Substitutions in a nanobody against a bacterial MmcQ/YjbR family DNA-binding protein

Target, a bacterial MmcQ/YjbR family DNA-binding protein: MDRDVRTQVIGRIQSLYGVSPEYLWSSSPDSAVFRHTENGKWFGVLMRVSAEKLPRLRETGTGGTEFVNILNLKCEPELAAALAAGKRGIFPAYHMNKTHWISVCLNGSVSEEELDSLIELSFELTGV

Starting nanobody, numbered sequentially along the chain rather than by an antibody scheme: EVQLVESGGGLVQAGGSLRLSCVASGITFKNYAQAWYRQPPGNERDWVATIFPSLKLYADSVKGRFTVSRDNAKNTLYLQMNSLEPEDTATYYCWDFSSRIWGQGTLVTVSS

Backbone model:
Amino acid sequence: MDRDVRTQVIGRIQSLYGVSPEYLWSSSPDSAVFRHTENGKWFGVLMRVSAEKLPRLRETGTGGTEFVNILNLKCEPELAAALAAGKRGIFPAYHMNKTHWISVCLNGSVSEEELDSLIELSFELTGV
Amino acid sequence: EVQLVESGGGLVQAGGSLRLSCVASGITFKNYAQAWYRQPPGNERDWVATIFPSLKLYADSVKGRFTVSRDNAKNTLYLQMNSLEPEDTATYYCWDFSSRIWGQGTLVTVSS
């Protein structure tokens, strides 16, 4: 199940944008970066993180022993703040600049359709 | 020279429906994104919905009741609001991501 979501996201990005994942950290070998080939800007970072790093998940009692998949995406500051406040599975970014990035939890709280929209937005914001 | 003009607001009873429009001039709504936001009396502006060429996003508070749509031939963004609740009372604003401009707003009042 968890492998299905990760594989689906990687495959979707490859199919739609022609972008393959890059693995840039030996200490976090499963973290995948997606960047534009033309300008090198990152538009997505797929990570597996402890649930305790995501404030609302921690507050719901999902303890720090569980791991979840997140996709970090670039977003306009106004929309990033709005999404983090208005969508249960969206958080101020882990690891990335919190003003311009969001973390989308890949646990089903954000639908595949909604996720596709957020990826498209990030891709367009980081393009030339 | 770029303007977004919202319309369609008004007074409606709870459970009712309204359709808002946002007509753009000086720009063309294209294969990118526009959004609706709302500002309840005495509160900050909240995100409502965003439309992309093929997909739509909604705040959890309106999902299933509101539908965003776009008519590119008329350069117009729409928000269909069904099952309205008093909590939906706000001034509704149109936002275009490419030009980064707001409209003037249109007031929706939902009475109980």

All structures and effects described here come from computed models, not from measurements.

The first candidate changes the nanobody's Arg100 to Ala in CDR3, and predicted binding is essentially unchanged. Neither the arginine nor the alanine keeps a steady contact with the target, so the long, positively charged side chain appears dispensable at this stage. The starting design remains the reference, the best design so far, against which each candidate is compared.

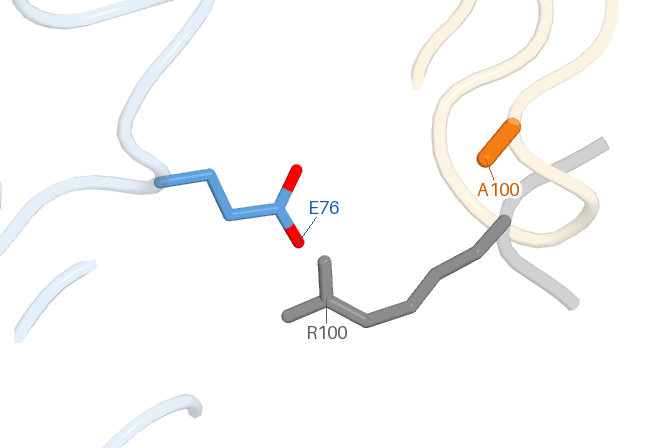
Arg100 to Ala near target Glu76, with the old side chain in gray, the new one in orange and target residues in blue. Each close-up shows one of several predicted models, with close polar atoms joined by dashes; only those that persist from model to model count as bonds in the text.

With Tyr32 to Met in CDR1, the modelled interface deteriorates. The tyrosine has no stable contact with the target, yet the methionine variant cannot be placed on the target with confidence. No lost contact accounts for this, although an indirect effect on the shape of the loop is possible. Tyr32 is retained.

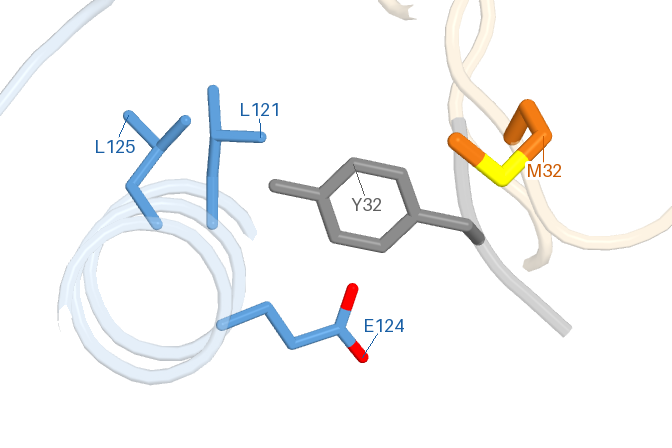
Tyr32 to Met, shown with target Leu121, Glu124 and Leu125.

Thr50 to Pro, in CDR2, is disfavored by the calculation. The threonine only grazes target Leu79, and the proline variant has no reliable binding geometry. Proline restricts the backbone and lacks an amide hydrogen, so the cost may lie in distorting the approach to CDR2 more than in losing so light a contact. The substitution is dropped.

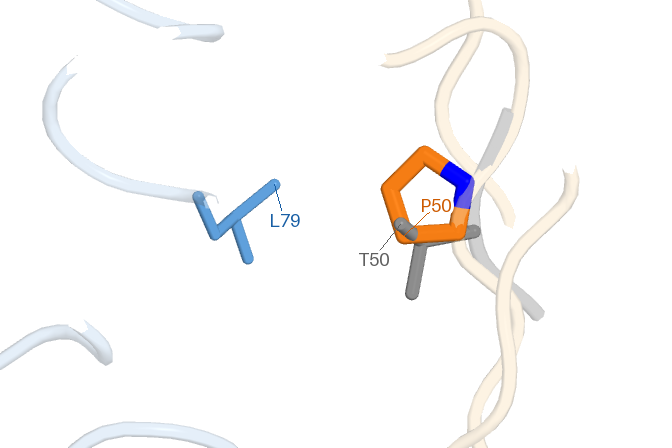
Thr50 to Pro, overlaid on the reference pose beside target Leu79.

Changing Phe97 to Pro in CDR3 is predicted to destabilize the complex greatly. In the reference, the phenyl ring rests against target Glu76 and Leu79, whereas with proline the model finds no dependable arrangement of the two proteins. The substitution both removes a broad hydrophobic surface and constrains the loop backbone, and either could contribute. Phe97 stays.

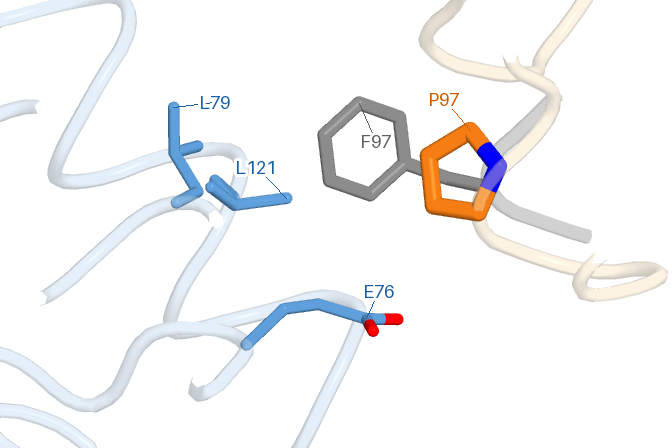
Phe97 to Pro, overlaid on the reference pose with target Glu76, Leu79 and Leu121.

Computed binding goes down when Leu55 in CDR2 is changed to Phe. The leucine lies against Ser117 on a target helix, and the position of the phenylalanine variant is uncertain. Both side chains are hydrophobic, which suggests that size or shape matters here and that a rigid ring fits this part of the helix less well. The reference keeps its leucine.

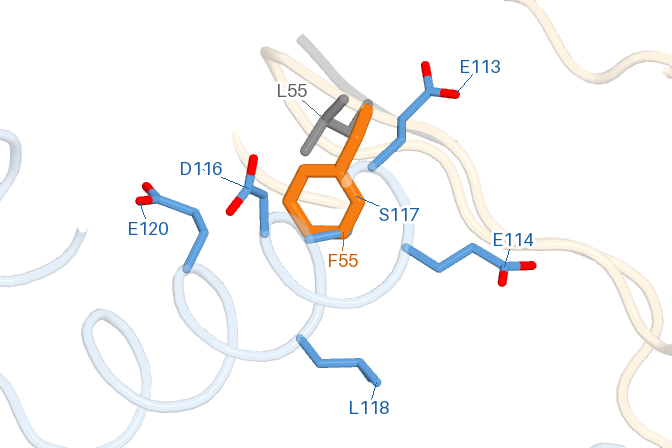
Leu55 to Phe, overlaid on the reference pose near target Glu114, Ser117, Leu118 and Glu120.

Tyr32 to Leu gives weaker predicted binding than the reference. As with methionine, an aliphatic side chain replaces a ring that has no persistent partner on the target, and the resulting complex is poorly defined. The contacts again offer no explanation, and the substitution is not adopted.

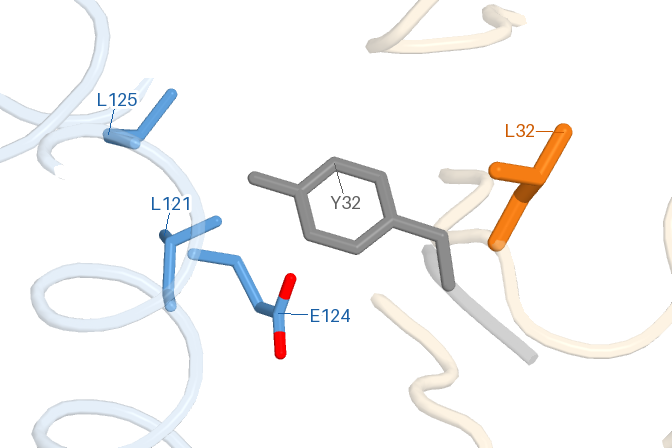
Tyr32 to Leu, overlaid on the reference pose with target Leu121, Glu124 and Leu125.

The next candidate combines Leu55 to Arg with Phe97 to Leu, and the modelled interface deteriorates sharply. The reference uses these positions to touch target Ser117 and the Glu76 and Leu79 patch, respectively, while the variant settles on no clear pose. Arginine puts a long, charged side chain where a compact hydrophobic one was, and leucine offers less surface than a phenyl ring. Their effects cannot be separated, and neither is carried forward.

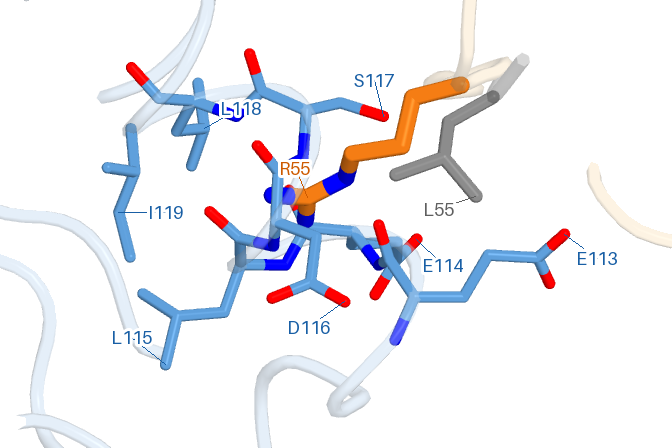
Leu55 to Arg, overlaid on the reference pose near target Glu113, Glu114, Asp116, Ser117 and Leu118.

The calculation disfavors Arg100 to Tyr. The arginine makes no lasting contact in the reference, and the tyrosine variant does not dock convincingly. Since alanine is tolerated here, loss of the positive charge is an unlikely cause on its own. The bulky ring may be awkward for CDR3, though no contact shows this. The starting design is still the reference.

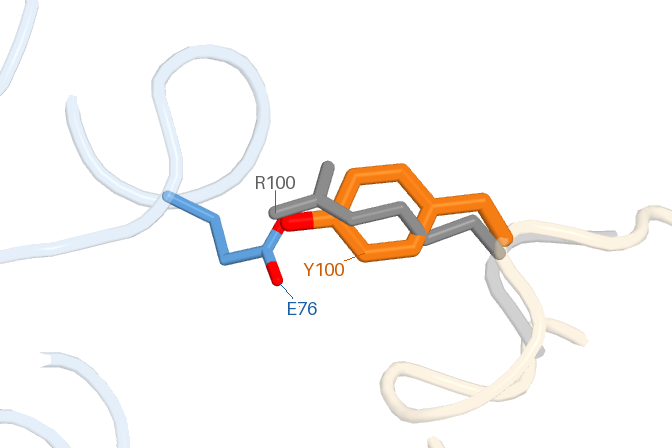
Arg100 to Tyr, overlaid on the reference pose near target Glu76.

Phe52 to Arg, in CDR2, is predicted to stabilize the complex. The phenylalanine contacts target Leu121 alone. The arginine preserves that packing and adds salt bridges to target Glu76 and Glu124. Its chemistry suits a hydrophobic spot bordered by acidic residues, because the aliphatic stem can cover the leucine while the charged tip reaches the carboxylates, and this probably underlies the gain. Elsewhere, the nanobody's Trp47 picks up target Gly86 and its Leu57 picks up target Leu83, while its Phe97 loses touch with target Glu76. This candidate becomes the reference.

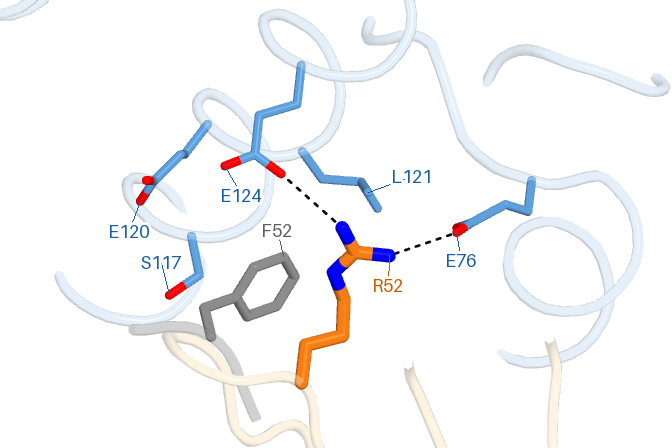
Phe52 to Arg, shown with target Glu76, Ser117, Glu120, Leu121 and Glu124.

Predicted binding is much weaker when Arg52 to Met is paired with Leu57 to Phe, both in CDR2. In the reference, Arg52 covers target Leu121 and pairs with Glu76 and Glu124, while the nanobody's Leu57 sits against target Leu83 and Glu114. The variant cannot be positioned reliably. Methionine is unable to form the salt bridges, and phenylalanine may crowd the space that leucine occupies, but the share of each in the loss is unknown. Both substitutions are discarded.

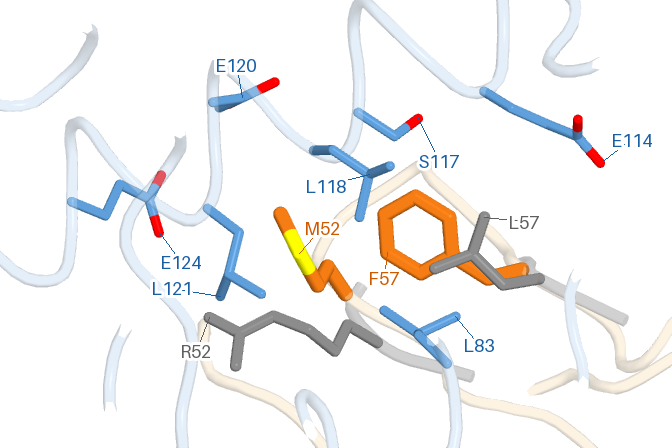
Leu57 to Phe and Arg52 to Met, shown with target Leu83, Glu114, Leu118, Leu121 and Glu124.

With Ala33 to Met in CDR1 and Leu55 to Ile in CDR2, the modelled interface improves. Ala33 has no steady contact, whereas the longer methionine reaches target Leu79. Leu55 touches only target Ser117, whereas isoleucine, which branches closer to the backbone, also lies against Glu120 and Leu121. The added packing apparently outweighs the loss of the salt bridge from Arg52 to target Glu76 and of the recently gained Trp47 and Leu57 contacts with target Gly86 and Leu83. Neither substitution can be credited alone, and both enter the new reference.

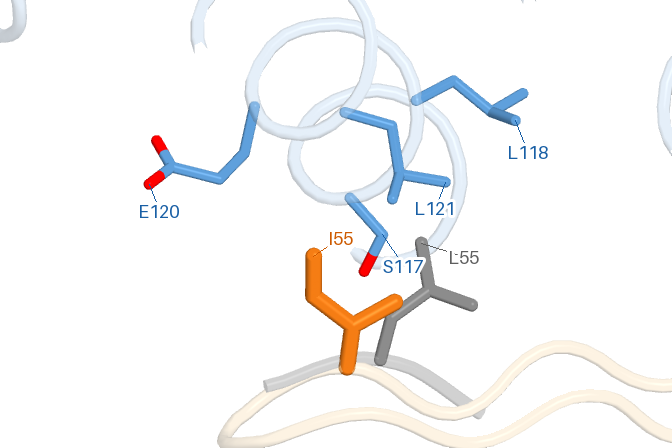
Leu55 to Ile, shown with target Ser117, Leu118, Glu120 and Leu121.

Phe97 to Val leaves computed binding about level. The ring packs against target Leu79, while the smaller valine merely brushes Glu78. At the same time, the nanobody's Trp47 regains target Gly86, Arg52 regains its salt bridge to target Glu76, and Leu57 loses target Glu114. These shifts may offset one another. The ring is evidently not essential in this background, which hints that backbone restriction contributes to the earlier proline result. With no clear gain, the reference keeps Phe97.

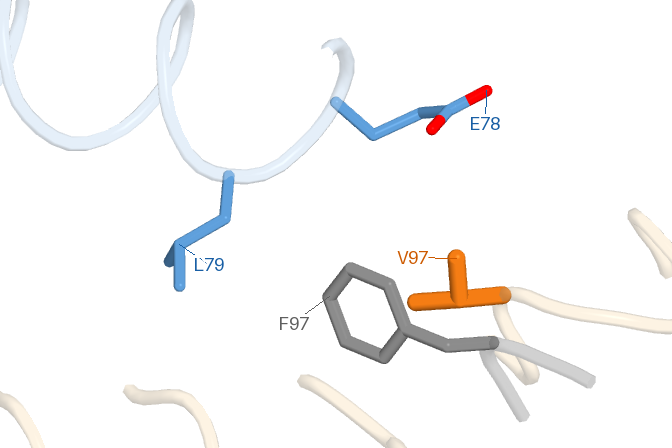
Phe97 to Val, shown with target Glu78 and Leu79.

Ile55 to Leu together with Ala59 to Gln, both in CDR2, is predicted to destabilize the complex. Restoring leucine gives up the contacts with target Glu120 and Leu121 and leaves only Ser117. Glutamine lies against target Gly86, which alanine scarcely reaches, but that extra contact does not rescue the pair. The result is consistent with isoleucine fitting the helix better, although the glutamine could also carry a cost. The reference is unchanged.

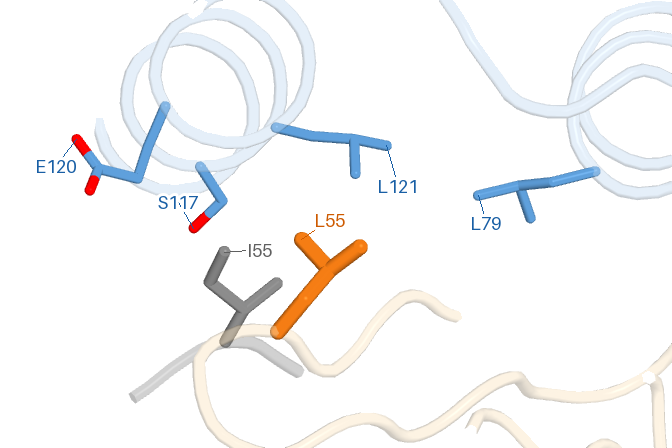
Ile55 to Leu, shown with target Leu79, Ser117, Glu120 and Leu121.

For Tyr58 to Asp in CDR2, computed binding goes down steeply. Both residues make the same backbone hydrogen bond to target Lys87, so the direct contacts do not explain the drop. The aromatic side chain may support the local structure of the nanobody, or an added negative charge may be unwelcome near a largely acidic target surface. Tyr58 is retained.

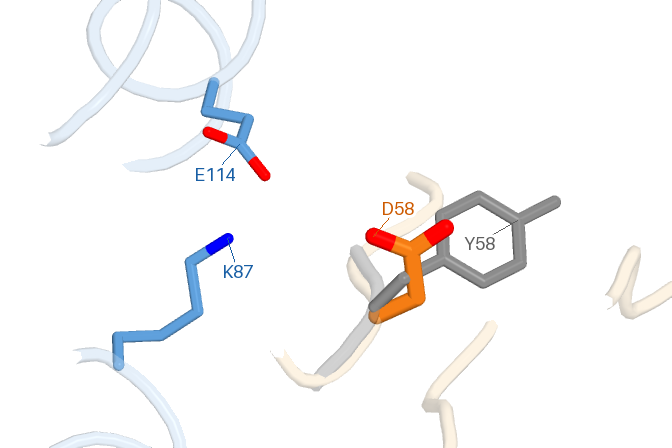
Tyr58 to Asp, shown with target Lys87 and Glu114.

Ile55 to Val makes little difference to predicted binding. Valine keeps the contacts with target Ser117 and Leu121 and loses the one with Glu120. Both side chains branch at the beta carbon and reach Leu121, which leucine does not, suggesting that this shape counts for more than the additional carbon of isoleucine. Ile55 remains in the reference.

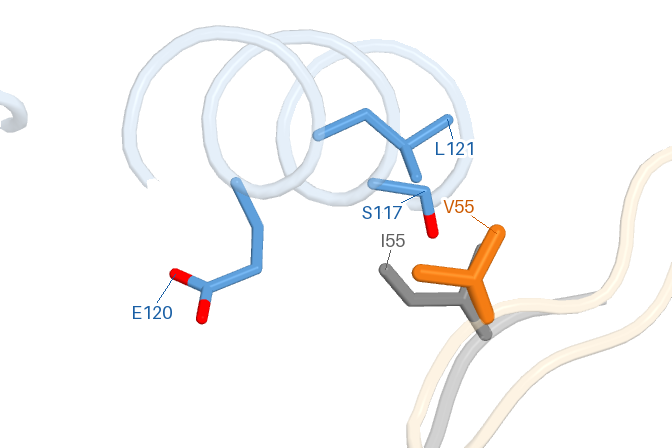
Ile55 to Val, shown with target Ser117, Glu120 and Leu121.

Tyr32 to Leu, now made in the design carrying Met33, Arg52 and Ile55, is favored by the calculation. Neither tyrosine nor leucine contacts the target steadily, so the gain has no direct explanation at the interface. The same substitution is disfavored in the starting design, so its effect depends on the rest of the sequence, perhaps through the way CDR1 accommodates the neighboring Met33. This candidate becomes the reference.

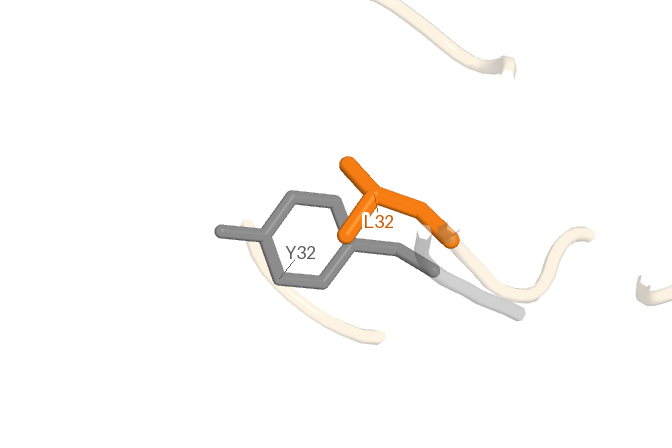
Tyr32 to Leu, with no target residue close enough to be drawn.

Combining Ala59 to Gln with Phe97 to Leu makes predicted binding weaker. Glutamine again turns a marginal approach to target Gly86 into a packing contact. Phe97 spans target Glu78 and Leu79 in this reference, and leucine keeps only Glu78. Uncovering the hydrophobic Leu79 is a possible cause, but valine at position 97 gives up that contact without penalty in an earlier background. The glutamine may therefore be responsible in part or in full, though it is never tested alone. Neither substitution is kept.

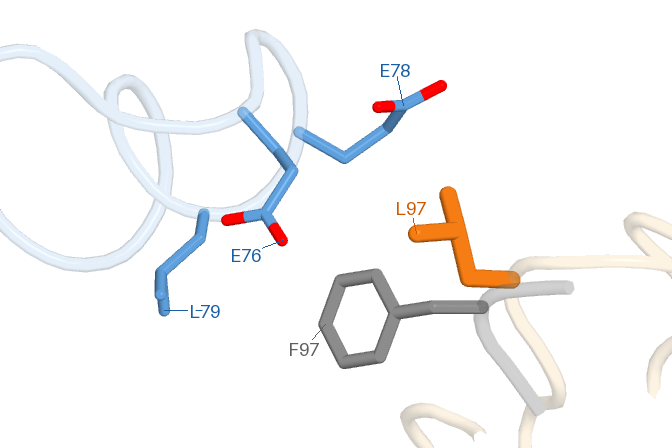
Phe97 to Leu, shown with target Glu76, Glu78 and Leu79.

The best design overall carries Tyr32 to Leu, Ala33 to Met, Phe52 to Arg and Leu55 to Ile. Its predicted binding is far stronger than that of the starting nanobody, and its interface is modelled with confidence.

Its sequence is: EVQLVESGGGLVQAGGSLRLSCVASGITFKNLMQAWYRQPPGNERDWVATIRPSIKLYADSVKGRFTVSRDNAKNTLYLQMNSLEPEDTATYYCWDFSSRIWGQGTLVTVSS

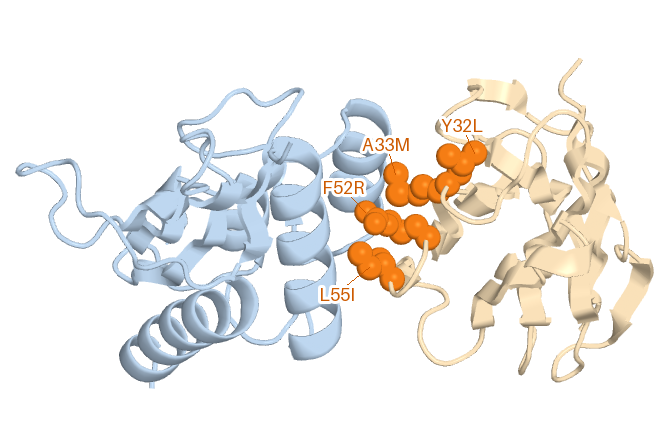
The whole final complex, with the target in pale blue, the nanobody in pale orange and the side chains that differ from the start as orange spheres.

For this target, the predictions favor a binder that covers the exposed hydrophobic residues of two helices and places positive charge against the glutamates around them. On one helix, target Leu79 is covered by the nanobody's Met33, Thr50 and Phe97, although valine is tolerated at position 97. Framework Trp47 lies across target Ala82, Leu83, Gly86 and Lys87. On the other helix, the nanobody's Leu57 meets target Leu118, and position 55 does best with a compact, beta-branched side chain, isoleucine or valine, that reaches target Ser117 and Leu121. Position 52 favors arginine, which combines packing on target Leu121 with a salt bridge to Glu124.

Polar contacts complete the modelled interface. The nanobody's Lys63 pairs with target Glu114, and its Arg100 pairs with target Glu78, a contact absent at the start. Its Asp60 forms a salt bridge with target Lys87 and hydrogen bonds to the backbone of Gly86 and Arg88, while the backbone of Tyr58 also bonds to target Lys87. Trp47, Asp60 and Lys63 are never varied, so their importance is inferred from contacts alone.

The calculations weigh against proline at nanobody position 50 or 97, phenylalanine at 55, aspartate at 58 and tyrosine at 100. Arginine at 55, methionine at 52, phenylalanine at 57, glutamine at 59 and leucine at 97 appear only in disfavored pairs, so the evidence against each is less direct. Leucine at position 32 is favored only once the other three substitutions are present, so a residue that makes no steady contact still needs to be judged in the context of the whole design.